Engineer: The target is 5-formyltetrahydrofolate cyclo-ligase from Sphingomonas: ARRVLDHITPGAVVALYHALPDELDPAPLAGILAARGHALALPQVAPDHVTMRFVAWQPGDPLIRAEFGLLHPAAGHEVAPTIVLTPLVGFDRAGRRVGQGAGHYDRAFAALPGAVRIGYAWSVQETDAVPHDPWDVGLHAIVTEREWIGVETVA

The starting nanobody, numbered sequentially, is: QVQLVESGGGVVQAGGSLRLSCAASGSISSMNRLAWYRQAPGNVRRLVAAIFTIGDIINYEDSVRGRFTISRDNAENTVSLQMNSLKPEDTAIYYCNVVRADRSRGKYIPSWGQGTQVTVSS

Analyst: All structures and binding effects here are computed predictions, not measurements.

Engineer: Up, down or flat: how does R33K/Y108R affect predicted binding?

Analyst: Down, sharply, with no reliable pose. In the starting binder, R33 in CDR1 rests on target P113, while Y108 in CDR3 covers target A80 and L112–G114 and hydrogen-bonds to the backbone. Arginine probably suits that nonpolar patch poorly, but either change could be responsible.

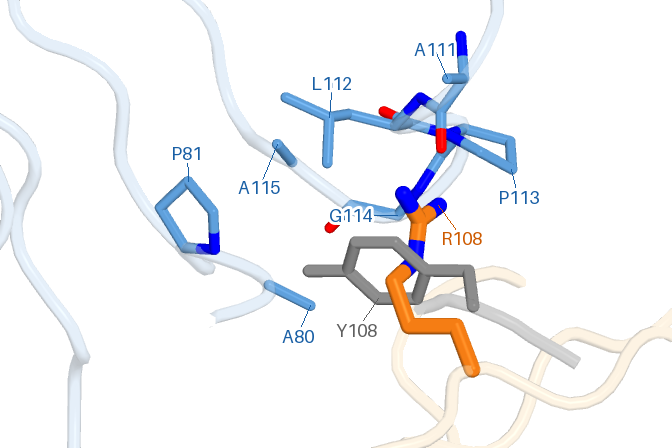
Y108R overlaid on the earlier pose near target A80 and L112–G114, with the old side chain gray, the new orange and target residues blue. In every panel, a dashed line is a polar contact in that particular model; the description keeps to bonds found in a majority of the models.

Engineer: Is G55L in CDR2 predicted to be enhancing, neutral or detrimental?

Analyst: Enhancing. Glycine only grazes target T9, whereas leucine packs against target I8 and I83, and binder I54 gains contact with target A12. Covering hydrophobic surface plausibly explains the gain. This variant becomes the incumbent.

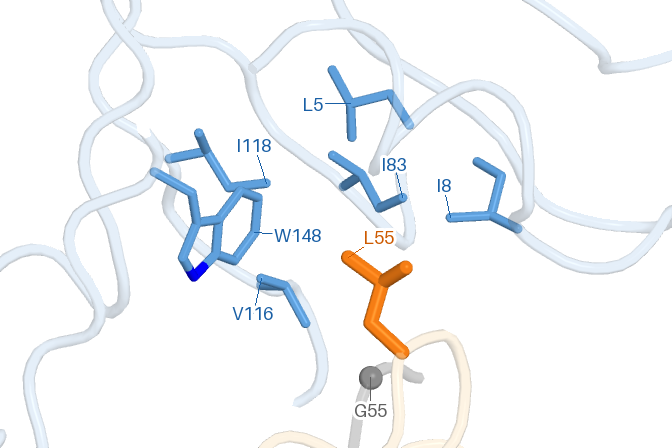
G55L beside target I8 and I83.

Engineer: Which way does N32F/N59D move predicted binding?

Analyst: Steeply downward, without a credible pose. Binder N32 in CDR1 lies against target G114, and N59 in CDR2 touches target V154 and hydrogen-bonds to the V151 backbone. Phenylalanine may crowd the first site, or aspartate may fail because it cannot donate a hydrogen bond.

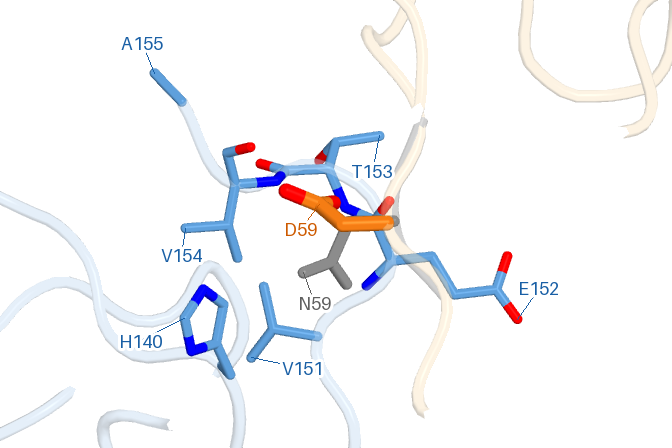
N59D overlaid on the earlier pose near target V151 and V154.

Engineer: Does F52H/Y108F reduce predicted binding?

Analyst: Yes, greatly. At binder position 52 in CDR2, histidine keeps target V116 and H140 but loses G114 and A115. Binder F108 packs like tyrosine but, lacking the hydroxyl, loses the hydrogen bond to target P81's backbone. Either loss could matter.

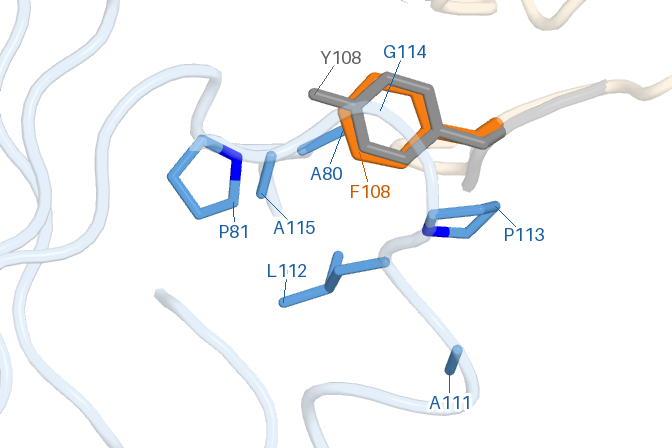
Y108F beside target A80, P81 and L112–A115.

Engineer: Does R33W improve the modelled fit?

Analyst: No, predicted binding is much worse, and no dependable pose emerges. Tryptophan's rigid rings may not fit where flexible arginine meets target P113.

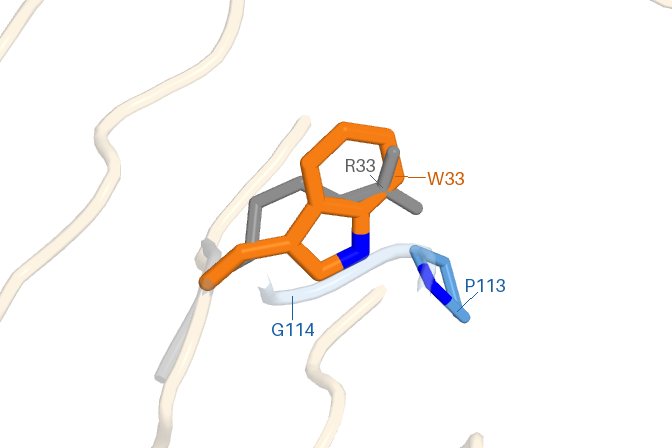
R33W overlaid on the earlier pose near target P113 and G114.

Engineer: How does R33L/R105T compare with the incumbent in predicted affinity?

Analyst: It falls short. Leucine still touches target P113, and binder position 105 in CDR3 makes no lasting contact either way. Binder I54 reaches target T82 and binder K107 forms a salt bridge with target E78, but binder N59 and Y60 lose hydrogen bonds to the target's V151 and E152 backbone. The binder may be shifting unfavorably.

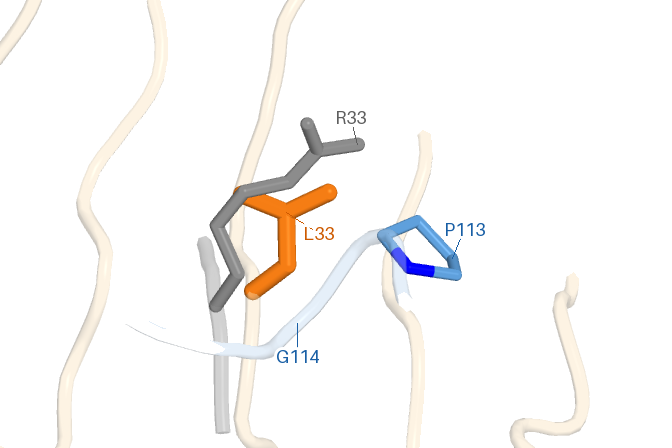
R33L beside target P113 and G114.

Engineer: Up, down or flat for predicted binding with I57K/N59H?

Analyst: Far down, with no trustworthy pose. Binder I57 in CDR2 packs against target V116 and H140, where lysine would put a charge on largely nonpolar surface. Histidine might also disrupt the bond to target V151's backbone.

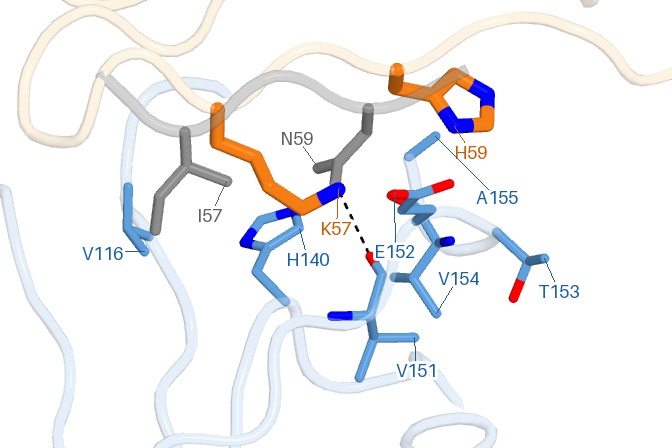
I57K/N59H near target V116, H140, V151 and V154.

Engineer: How would you classify the predicted effect of R33I?

Analyst: Strongly detrimental, again without a reliable pose. Every variant replacing binder R33 fares worse, which suggests arginine offers more than nonpolar contact with target P113. The contacts don't reveal what.

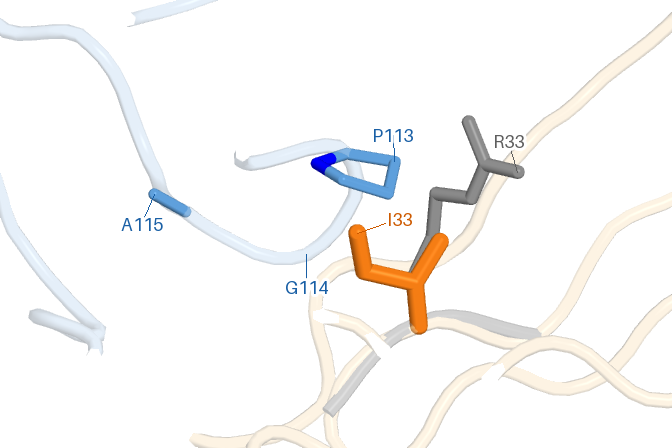
R33I overlaid on the earlier pose near target P113–A115.

Engineer: In which direction does F52G take predicted binding?

Analyst: Sharply downward, and no convincing pose remains. Glycine removes the ring spanning target G114, A115, V116 and H140, probably leaving a cavity in the interface.

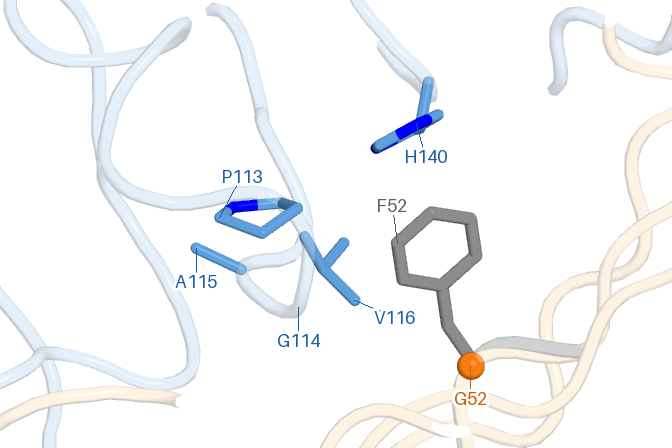
F52G overlaid on the earlier pose near target G114–V116 and H140.

Engineer: Is L55I/Y108W expected to reduce binding?

Analyst: Yes, by a lot. Isoleucine keeps target I83 and trades I8 for V116. Tryptophan trades target A115 for T82 and loses the hydrogen bond to P81's backbone. New contacts from binder I54 to target T9 and T82 evidently don't compensate.

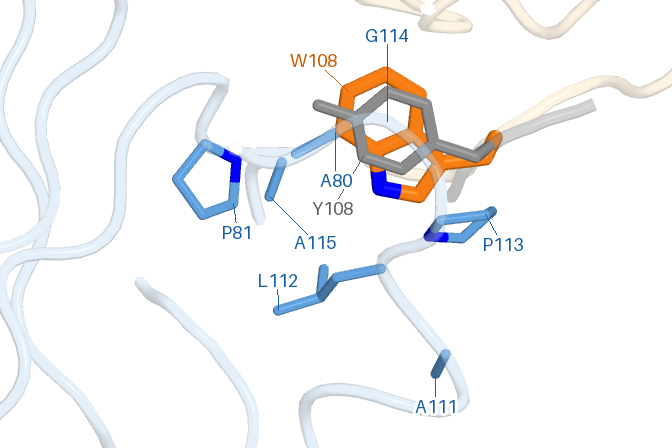
Y108W beside target A80, P81 and L112–A115.

Engineer: Does L55I alone improve the modelled fit?

Analyst: No, predicted binding is about unchanged, so the incumbent stays. Isoleucine leaves target I8 but touches I83, V116 and W148. Binder I54 again gains target T9 and T82, while binder I57 loses V116. This points to Y108W as the previous variant's problem, possibly through that missing hydrogen bond.

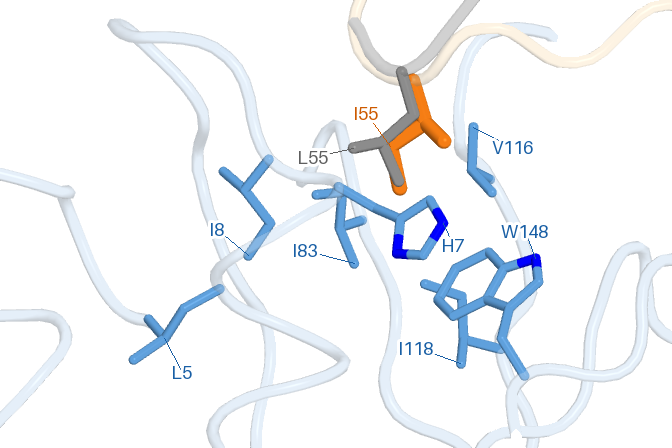
L55I among target I8, I83, V116 and W148.

Engineer: How does I54S/K107T compare with the incumbent?

Analyst: It is predicted to outperform it, and both changes carry forward. Binder I54 in CDR2 packs against target A12, I83 and V116. Serine keeps only I83 of these, but hydrogen-bonds to target T82 and, through its backbone, to T9. A small polar residue seems to suit these threonines. Binder position 107 in CDR3 only brushes target A80 before and after, though its contribution isn't isolated.

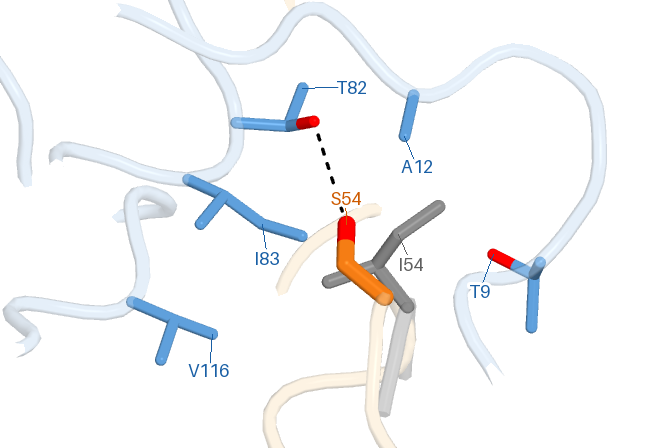
I54S beside target T9, A12, T82 and I83.

Engineer: Up, down or flat for predicted binding with N59R?

Analyst: Up, giving a new incumbent. Asparagine hydrogen-bonds to target H140 and the backbone of V151 and E152, and touches V154. Arginine bonds to the backbone of target H140, V151 and V154, and lies along V151, E152, V154 and A155. Its reach and multiple donors probably suit these backbone carbonyls. In the binder's framework, L47 gains target A155, while R65 loses a hydrogen bond to target T153.

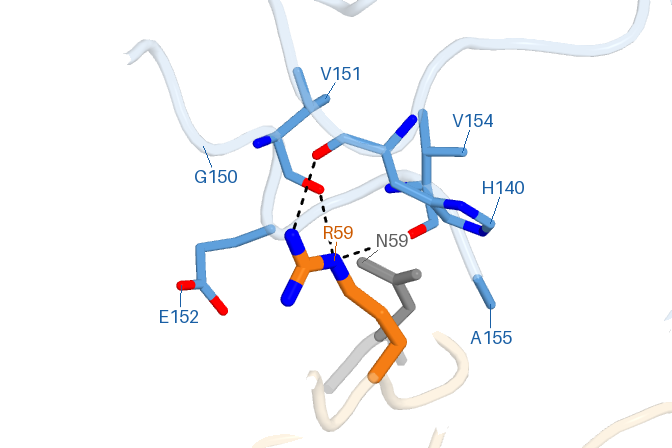
N59R beside target H140, V151, E152, V154 and A155.

Engineer: Is A101F/G106F in CDR3 predicted to be enhancing, neutral or detrimental?

Analyst: Strongly detrimental. Both original residues only skim the target around A80. Binder F101 now packs against target A80, and F106 against target E78 and V79, so the contacts don't explain the drop. The added bulk or loss of glycine may strain the loop.

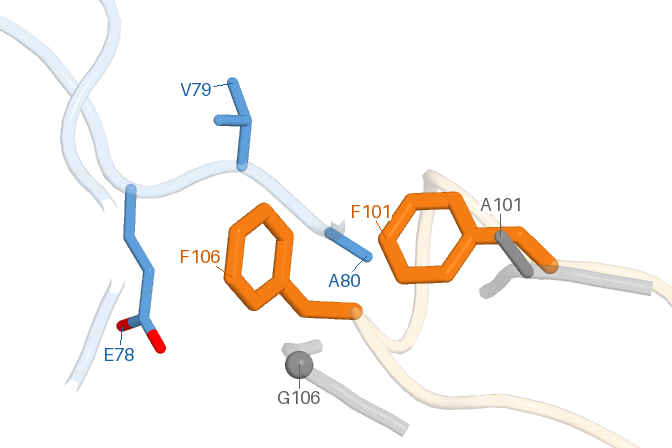
A101F/G106F near target E78, V79 and A80, with the old binder overlaid on the new pose.

Engineer: Which way does S54L move predicted binding?

Analyst: Far downward. Leucine packs against target A12 and I83 but loses serine's hydrogen bonds to T9 and T82. Binder T53 also loses its bond to target T9, and binder L55 shifts from target I8 to H7 and V116. This supports a small polar residue at 54.

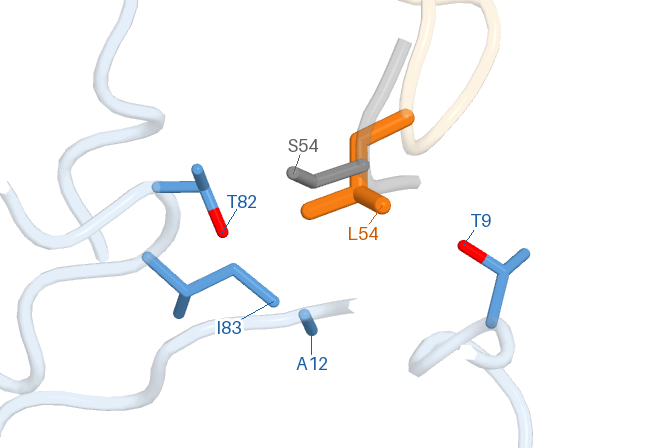
S54L beside target T9, A12, T82 and I83.

Engineer: Which design is best overall?

Analyst: The one carrying I54S/G55L/N59R/K107T, with a confidently modelled interface and far better predicted binding than the start: QVQLVESGGGVVQAGGSLRLSCAASGSISSMNRLAWYRQAPGNVRRLVAAIFTSLDIIRYEDSVRGRFTISRDNAENTVSLQMNSLKPEDTAIYYCNVVRADRSRGTYIPSWGQGTQVTVSS

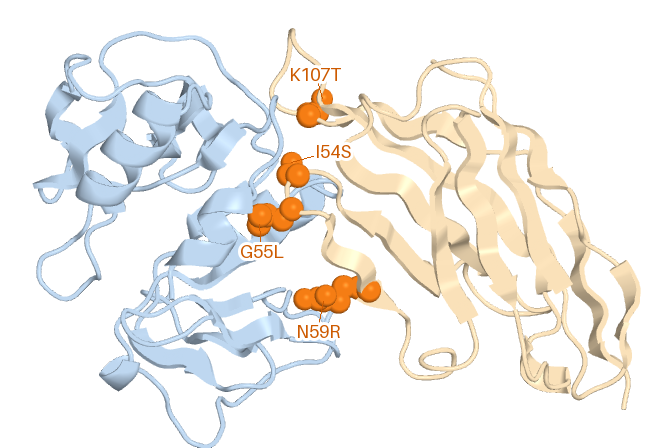
The final complex, with the target pale blue, the binder pale orange and side chains differing from the start as orange spheres.

Engineer: What does this target want from a binder?

Analyst: The predictions favor nonpolar packing bordered by hydrogen bonds, largely from CDR2. In the binder, that means phenylalanine at 52 over target G114–V116 and H140, leucine or isoleucine at 55 against target I83, and probably a hydrophobic residue at 57. They favor serine at 54 for target T9 and T82, and arginine at 59 for the backbone around target V151–V154. Outside CDR2, they favor keeping binder R33 on target P113, and binder Y108 on target L112–G114 with its bond to P81.

They disfavor replacing binder R33 or Y108, stripping the ring from 52, putting leucine at 54, and placing phenylalanines at both 101 and 106.